Designing a minibinder against a bacterial rhodanese-like domain-containing protein

The target is a rhodanese-like domain-containing protein from bacteria.

Target sequence: MNFVKNLTLSQVNSMIETLIQEMNLDQVYQAFQTPPENTVFLDIRRPEEWAEGVIPGAETIRLNNLNQVLEKLDKSKTYIVICRSGFRSEIACQEMAEAGFKNLFNFADGMLAWYEKGYPTAQVNT

Starting binder: MTQHELINEFYQILQENVPEPKLAQIIFRHLAKIVVRDGSADKLRELVRKNKDEIEESTYDMLMSAIDRFDQ

In silico complex, binder last:
Amino acid sequence: MNFVKNLTLSQVNSMIETLIQEMNLDQVYQAFQTPPENTVFLDIRRPEEWAEGVIPGAETIRLNNLNQVLEKLDKSKTYIVICRSGFRSEIACQEMAEAGFKNLFNFADGMLAWYEKGYPTAQVNT
Amino acid sequence: MTQHELINEFYQILQENVPEPKLAQIIFRHLAKIVVRDGSADKLRELVRKNKDEIEESTYDMLMSAIDRFDQ
Repeated sequence: MNFVKNLTLSQVNSMIETLIQEMNLDQVYQAFQTPPENTVFLDIRRPEEWAEGVIPGAETIRLNNLNQVLEKLDKSKTYIVICRSGFRSEIACQEMAEAGFKNLFNFADGMLAWYEKGYPTAQVNT
Repeated sequence: MTQHELINEFYQILQENVPEPKLAQIIFRHLAKIVVRDGSADKLRELVRKNKDEIEESTYDMLMSAIDRFDQ
């Protein structure tokens, strides 16, 4: 028997809030065209997804490896975190925030929107 | 089905069928936000479809079924 089945409207309103800042497609494209100082585009998708193209200049670290490398990343930088649709990048943002990163933006529209708009992409270099 | 009932059905489906707590929370937050702000079954389906690779097929089907009943 489940004791918790019915969220109140007050509980729902609280649960739809997030501490993770979001950027939409237009905001991310503006940052791409005129990169703010000390800002990193971080693509956390799987390698086979990078083959379709990444935002030019993006750093690539798949989500599954992210926690292993967090101590090597510069926490003073701003990170615009990218995945396909915004879900995986939101997970990445939460993990980075728990590790003490403070300047995080989730690209909420994701690479799907970037591709749909026809914005520039680059291939990942070896 | 009301918006509130749909939100609670989403909550139950995700809590029972998505073992990763952060993923369950994030999916729920996005679905609930669409219900509250738009009430659009089409936007709900679009969100679930574009993220189908992040969840089990059975969970996908449960979410889509709930949206379909809401859209009745």

All structures here are computed, so every effect on binding is a prediction rather than a measurement.

1. Problem: Binder Y11 rests against target L7 and M15, while binder R29 touches target I16 and T18 and forms salt bridges with E22 and E90. What do Y11V and R29H do together? Solution: They are predicted to weaken binding, and the parent sequence stays. The model cannot place this binder reliably; both shorter side chains may fail to reach their partners.

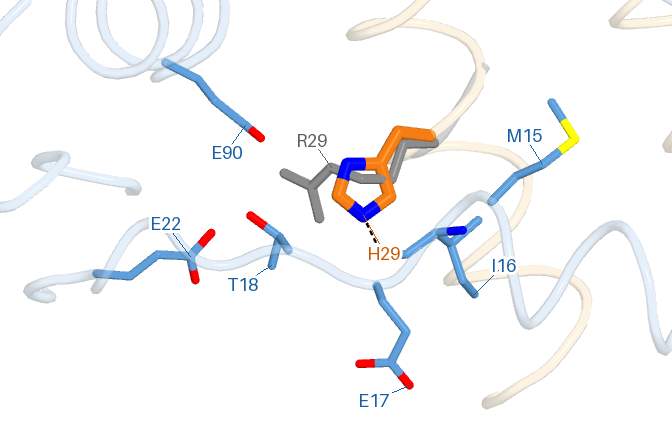
R29H near target I16, T18, E22 and E90, with the old side chain gray, the new one orange and target residues blue. Only one of the repeated predictions is pictured each time, with dashes for its possible hydrogen bonds; the text counts only contacts that most of the models share.

2. Problem: Binder H4 hydrogen-bonds to the target's L7 backbone and touches L9, while binder A32 grazes target V12 and I16. How do H4V and A32Y fare? Solution: The pair ranks far lower and is dropped. No dependable complex emerges. Tyrosine may be too bulky here, though neither substitution is tested alone.

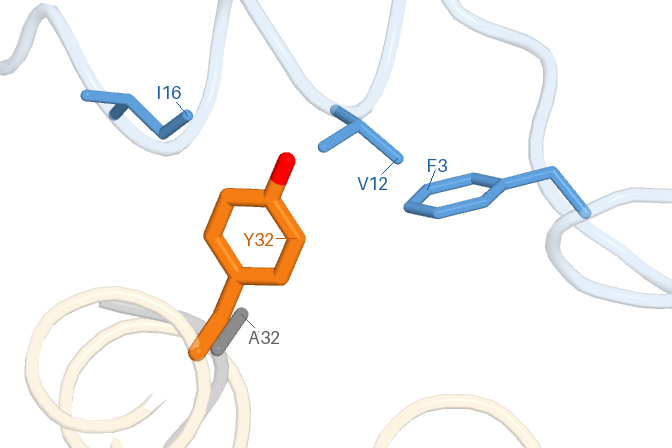
A32Y beside target F3, V12 and I16.

3. Problem: In the binder's second helix, L23 meets target I91 and I27 meets target F87. What follows from L23P and I27Q? Solution: Binding is far less likely, by the model, and both are discarded. The binder's placement is uncertain. Proline could distort the helix, and polar glutamine may suit the phenyl ring poorly.

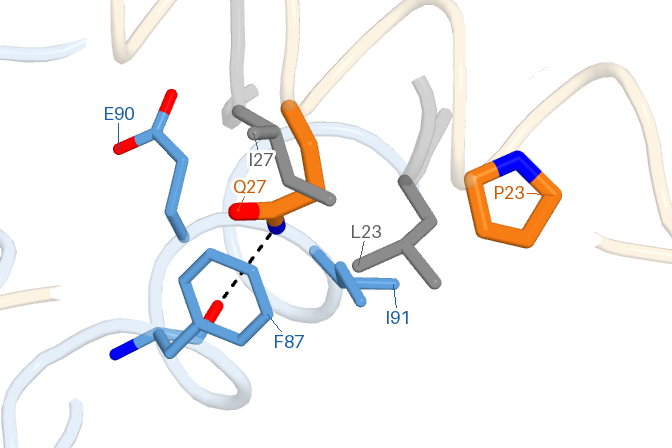
L23P and I27Q with target F87, E90 and I91.

4. Problem: Binder Y11 lies against target L7 and M15. Does removing its hydroxyl with Y11F matter? Solution: The predicted effect is about neutral, so tyrosine stays. Phenylalanine touches the same residues, suggesting that the ring does the packing.

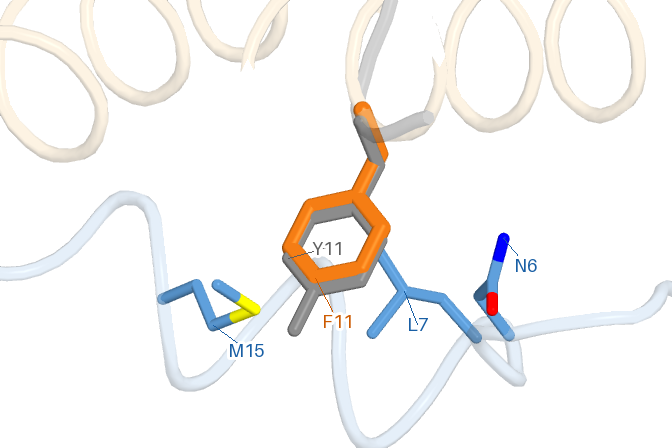
Y11F near target N6, L7 and M15.

5. Problem: Binder H4 contacts the target's L7 backbone and L9. What does H4N change? Solution: The ranking hardly moves, and histidine remains. Asparagine only brushes target L7, so the original hydrogen bond appears dispensable.

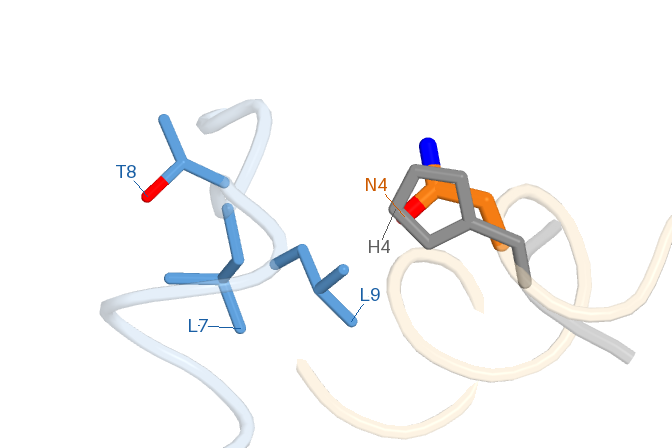
H4N alongside target L7, T8 and L9.

6. Problem: In the binder's first helix, I7 touches target V12, while N8 meets target N6 and L7 and hydrogen-bonds to the L7 backbone. What about I7G with N8I? Solution: The predicted effect is negative, and neither is kept. No clear binding arrangement appears. Glycine gives up nonpolar packing and isoleucine cannot make a side-chain hydrogen bond, so either could be responsible.

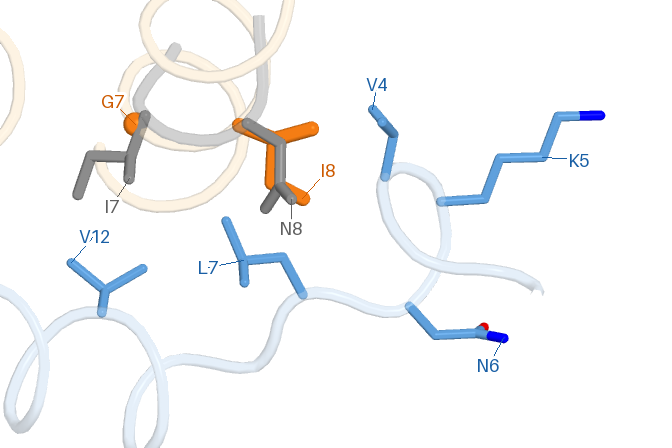
I7G and N8I facing target N6, L7 and V12.

7. Problem: L47, in the binder's third helix, leans on target F87. How does L47M compare? Solution: It ranks about level, leaving the parent sequence unchanged. Methionine also reaches target F87, probably offering a similar nonpolar surface.

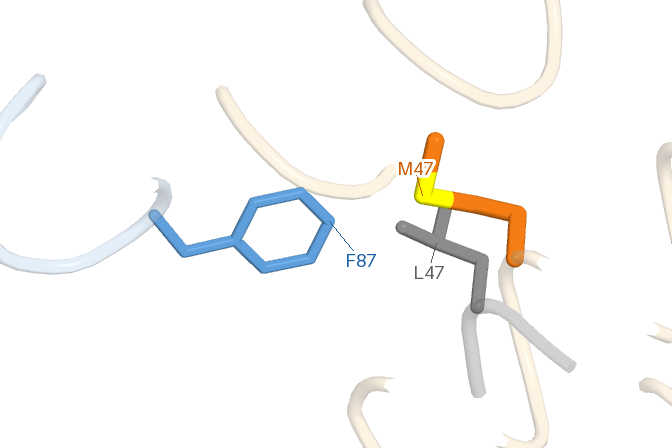
L47M next to target F87.

8. Problem: Binder H30 touches target F87 and hydrogen-bonds to E90, while binder E54 forms a salt bridge with target R88. What happens with H30M and E54Y? Solution: They are predicted to weaken binding greatly and are set aside. The model settles on no trustworthy placement. Losing the charge pair, the hydrogen bond or both may explain this.

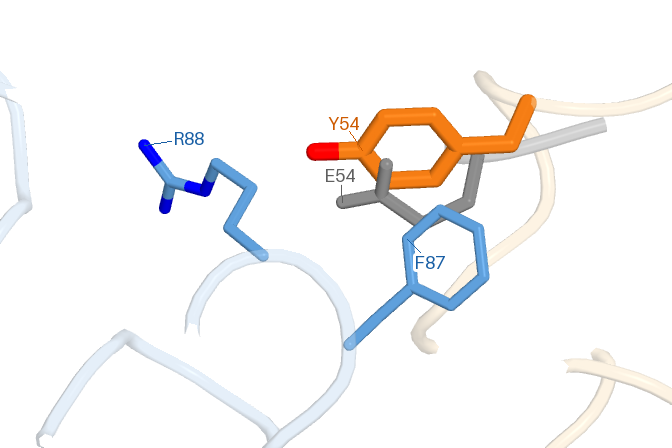
E54Y near target F87 and R88.

9. Problem: Binder I26 sits against F87, E90 and I91 on a target helix. What does trimming one carbon with I26V do? Solution: It is predicted to strengthen binding and joins the parent sequence. Valine keeps target F87 and E90 but loses I91. The contacts alone do not explain the gain; a slightly smaller side chain may fit more comfortably.

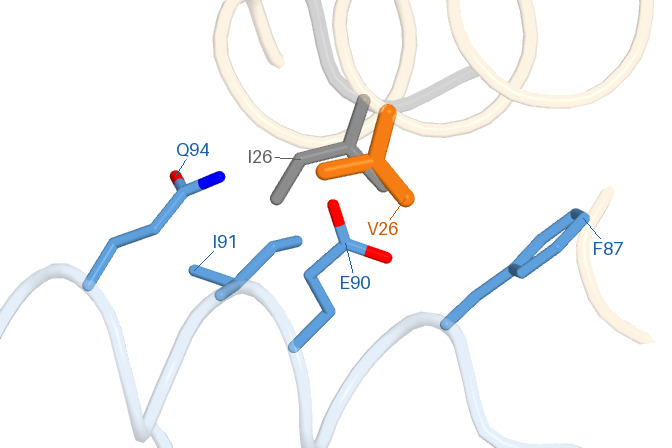
I26V among target F87, E90, I91 and Q94.

10. Problem: Binder F28 nestles against target L7 and M15. What is the effect of F28P? Solution: The design ranks far lower, so phenylalanine stays. There is no reliable complex to inspect, but proline removes the aromatic ring and probably disrupts the second helix.

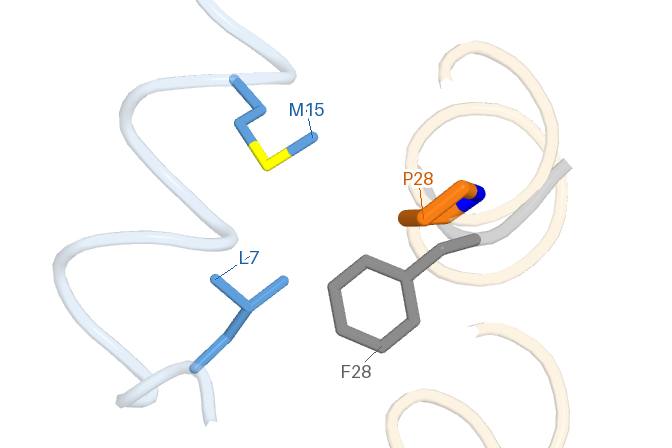
F28P opposite target L7 and M15.

11. Problem: Q12, in the binder's first helix, has no lasting contact with the target. Does Q12T make a difference? Solution: Predicted binding is essentially unchanged, and glutamine is retained. Threonine skims target F3 and K5, apparently too lightly to matter.

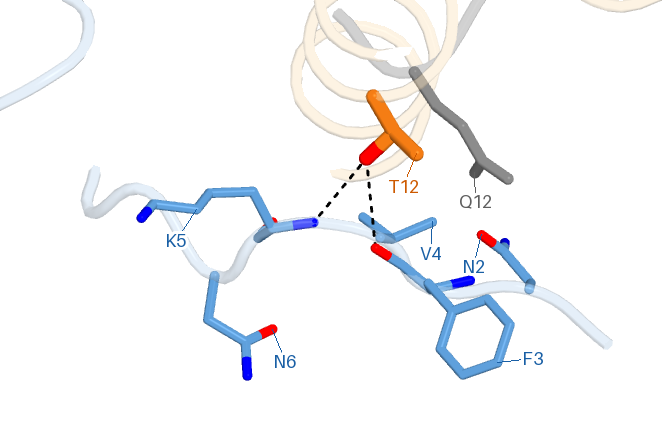
Q12T near target F3, V4 and K5.

12. Problem: Binder Q12 lacks a regular partner, while binder V26 touches target F87 and E90. How do Q12M and V26A perform? Solution: The predicted effect is negative, and both are dropped. Methionine reaches target F3, but alanine scarcely meets F87 and E90. Position 26 may now be too small, although the methionine could also contribute.

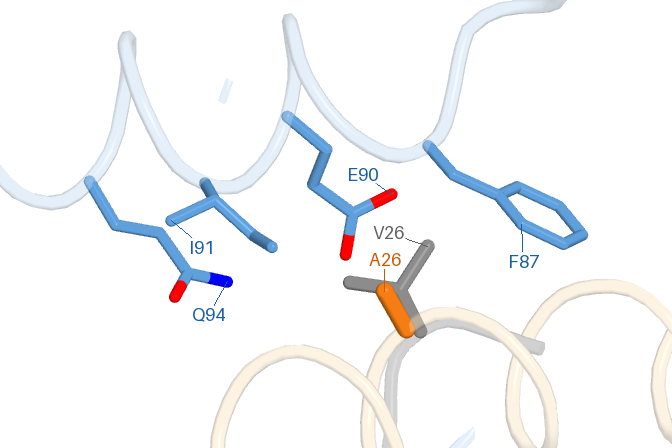
V26A with target F87, E90 and I91.

13. Problem: Binder L47 contacts target F87, and binder K50 contacts target L112. What comes of L47V plus K50E? Solution: The model finds binding less likely, so the parent sequence stands. Both contacts persist, and E50 adds a backbone hydrogen bond to target R84. That leaves the decline unexplained, though an acid near target D109 could be unfavorable.

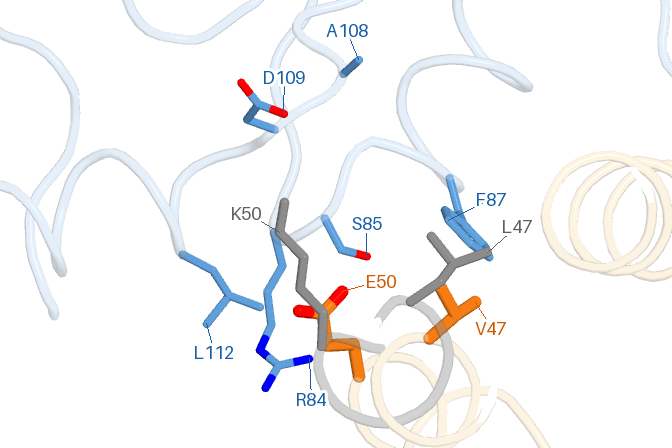
L47V and K50E near target R84, F87, D109 and L112.

14. Problem: E16, in the binder's first helix, makes no consistent target contact. What does reversing its charge with E16K do? Solution: It ranks higher and is carried forward. Lysine lies against target V4. Binder Y11 trades target M15 for V4, binder Q12 hydrogen-bonds to the V4 backbone, and binder H4 gains target T8. The helix seems to settle more closely along the target's N-terminal loop.

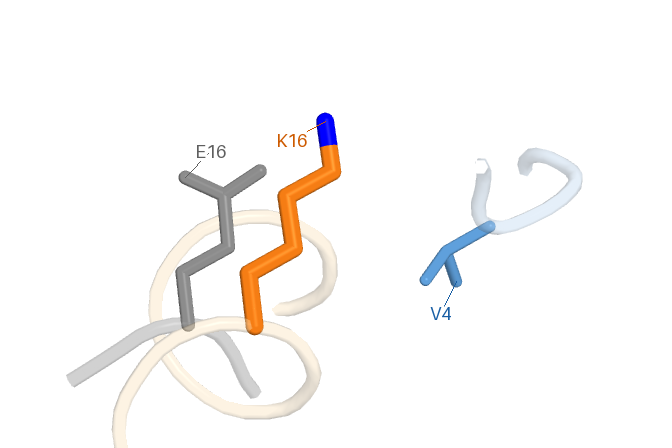
E16K beside target V4.

15. Problem: Binder N51 hydrogen-bonds to target S85 and touches F87. How does N51Y fare? Solution: It is predicted to weaken binding and is not adopted. Tyrosine keeps the F87 contact but loses the hydrogen bond, suggesting that a short polar side chain suits this spot.

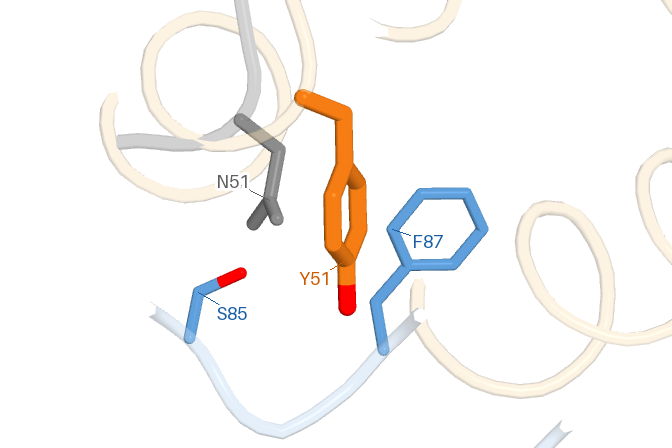
N51Y with target S85 and F87.

16. Problem: Binder R29 touches target I16 and T18, hydrogen-bonds to the I16 backbone and pairs with E22 and E90. Binder E56, in a loop, has no stable target contact. What do R29M and E56P bring? Solution: The predicted effect is strongly positive, and both enter the parent sequence. Methionine settles against target M15 and L19, while proline finds no partner. Binder V26, H30 and A32 gain target I91, L19 and I16, respectively. Binder N8 loses its packing with target L7, K22 its salt bridge to target E98, and H30 its hydrogen bond to target E90. Nonpolar packing may outweigh these losses, but this round cannot separate the substitutions.

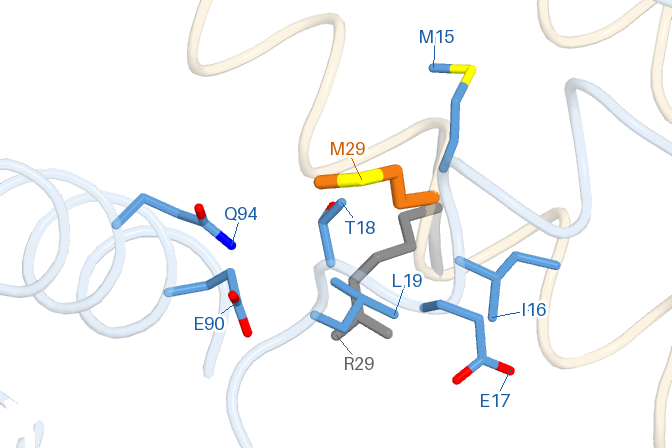
R29M among target M15, I16, L19 and E90.

17. Problem: Binder M29 rests on target M15 and L19. What does M29R do with P56 still in place? Solution: It ranks far lower, and methionine stays. Arginine recovers its old contacts, and the neighboring changes reverse. This isolates position 29 as the likely source of the previous gain: covering a nonpolar patch seems worth more here than salt bridges, which must compete with water.

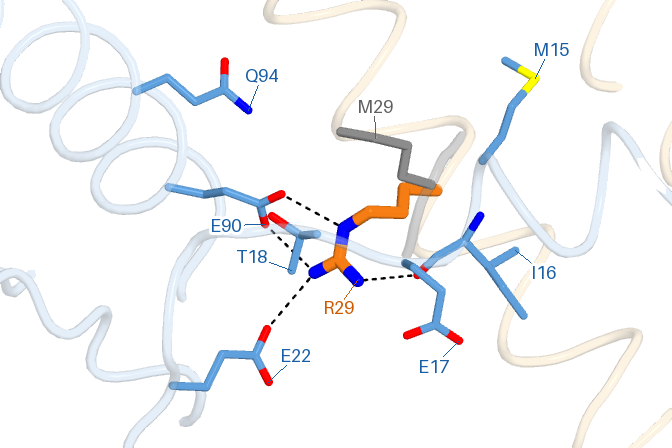
M29R near target I16, T18, E22 and E90.

18. Problem: Binder Y11 touches target V4 and L7, and binder E54 pairs with target R88. What results from Y11D and E54D? Solution: The model makes binding less likely, and neither is kept. D54 preserves the salt bridge, but D11 retains only target L7. Binder Q12 loses its hydrogen bonds to target V4 and N6, and binder H4 loses target T8. These changes point toward the missing ring without proving it responsible.

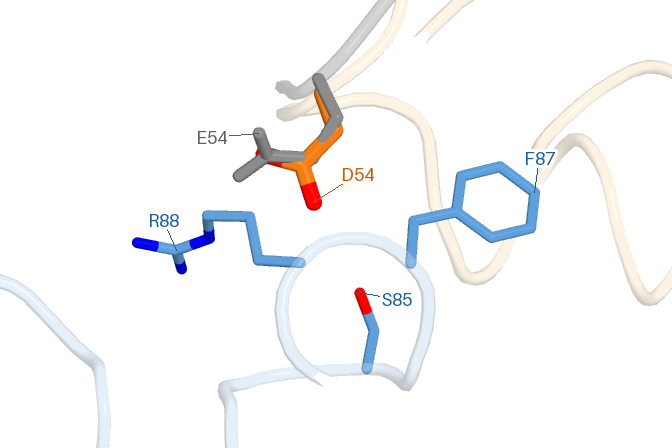
E54D alongside target S85, F87 and R88.

19. Problem: Binder H4 hydrogen-bonds to the target's L7 backbone and touches T8 and L9. How does H4W compare? Solution: The predicted effect is negative, so histidine remains. Tryptophan covers target L7, T8, L9 and V12 without the hydrogen bond. Binder H30 gains target E90, while binder R37 loses its salt bridge to target E17. Since H4N gives up that hydrogen bond with little effect, bulk that shifts the binder is the likelier cause.

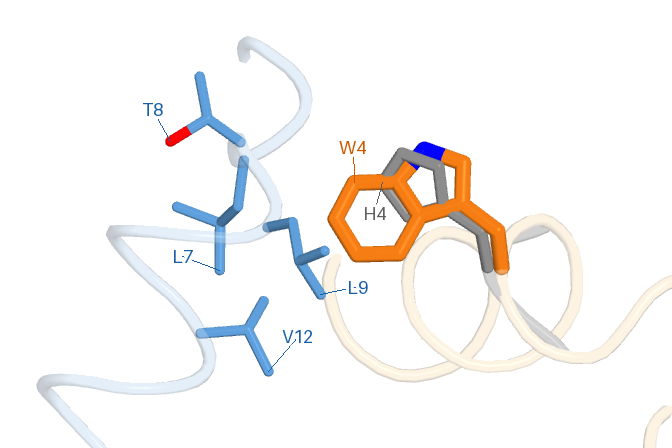
H4W against target L7, T8, L9 and V12.

The best design carries E16K, I26V, R29M and E56P. It ranks far higher than the start, and its interface is predicted with confidence.

Final binder: MTQHELINEFYQILQKNVPEPKLAQVIFMHLAKIVVRDGSADKLRELVRKNKDEIPESTYDMLMSAIDRFDQ

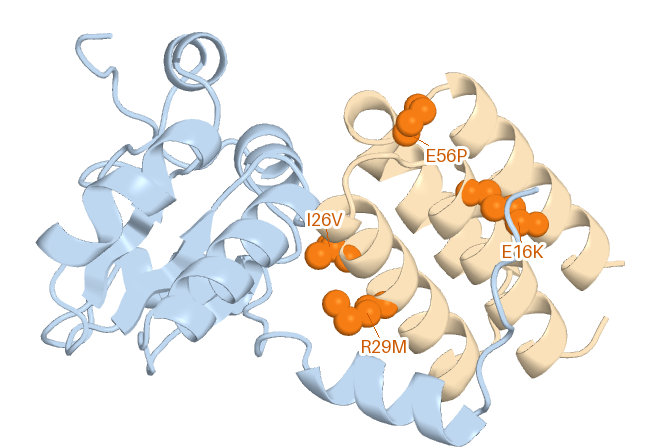
The final complex, with the target pale blue, the binder pale orange and the substituted side chains as orange spheres.

The predictions favor a binder that covers the target's nonpolar patches. The clearest preference is methionine over arginine at binder position 29, facing target M15 and L19. Around target F87 and I91, they favor moderate nonpolar side chains on the binder: valine at 26, leucine or methionine at 47, and the original L23 and I27.

Along the target's N-terminal loop, the model favors lysine at binder position 16 and an aromatic ring at 11, both against target V4, with binder F28 on target L7 and M15. The preferred design also keeps polar links from binder N8 to the target's L7 backbone, N51 to target S85, and E54 to target R88.

The predictions argue against proline within the binder's second helix and against bulky aromatics at 4 and 51. Paired substitutions suggest, less firmly, avoiding tyrosine at 32 or 54 and sharply shrinking 7, 11 or 26.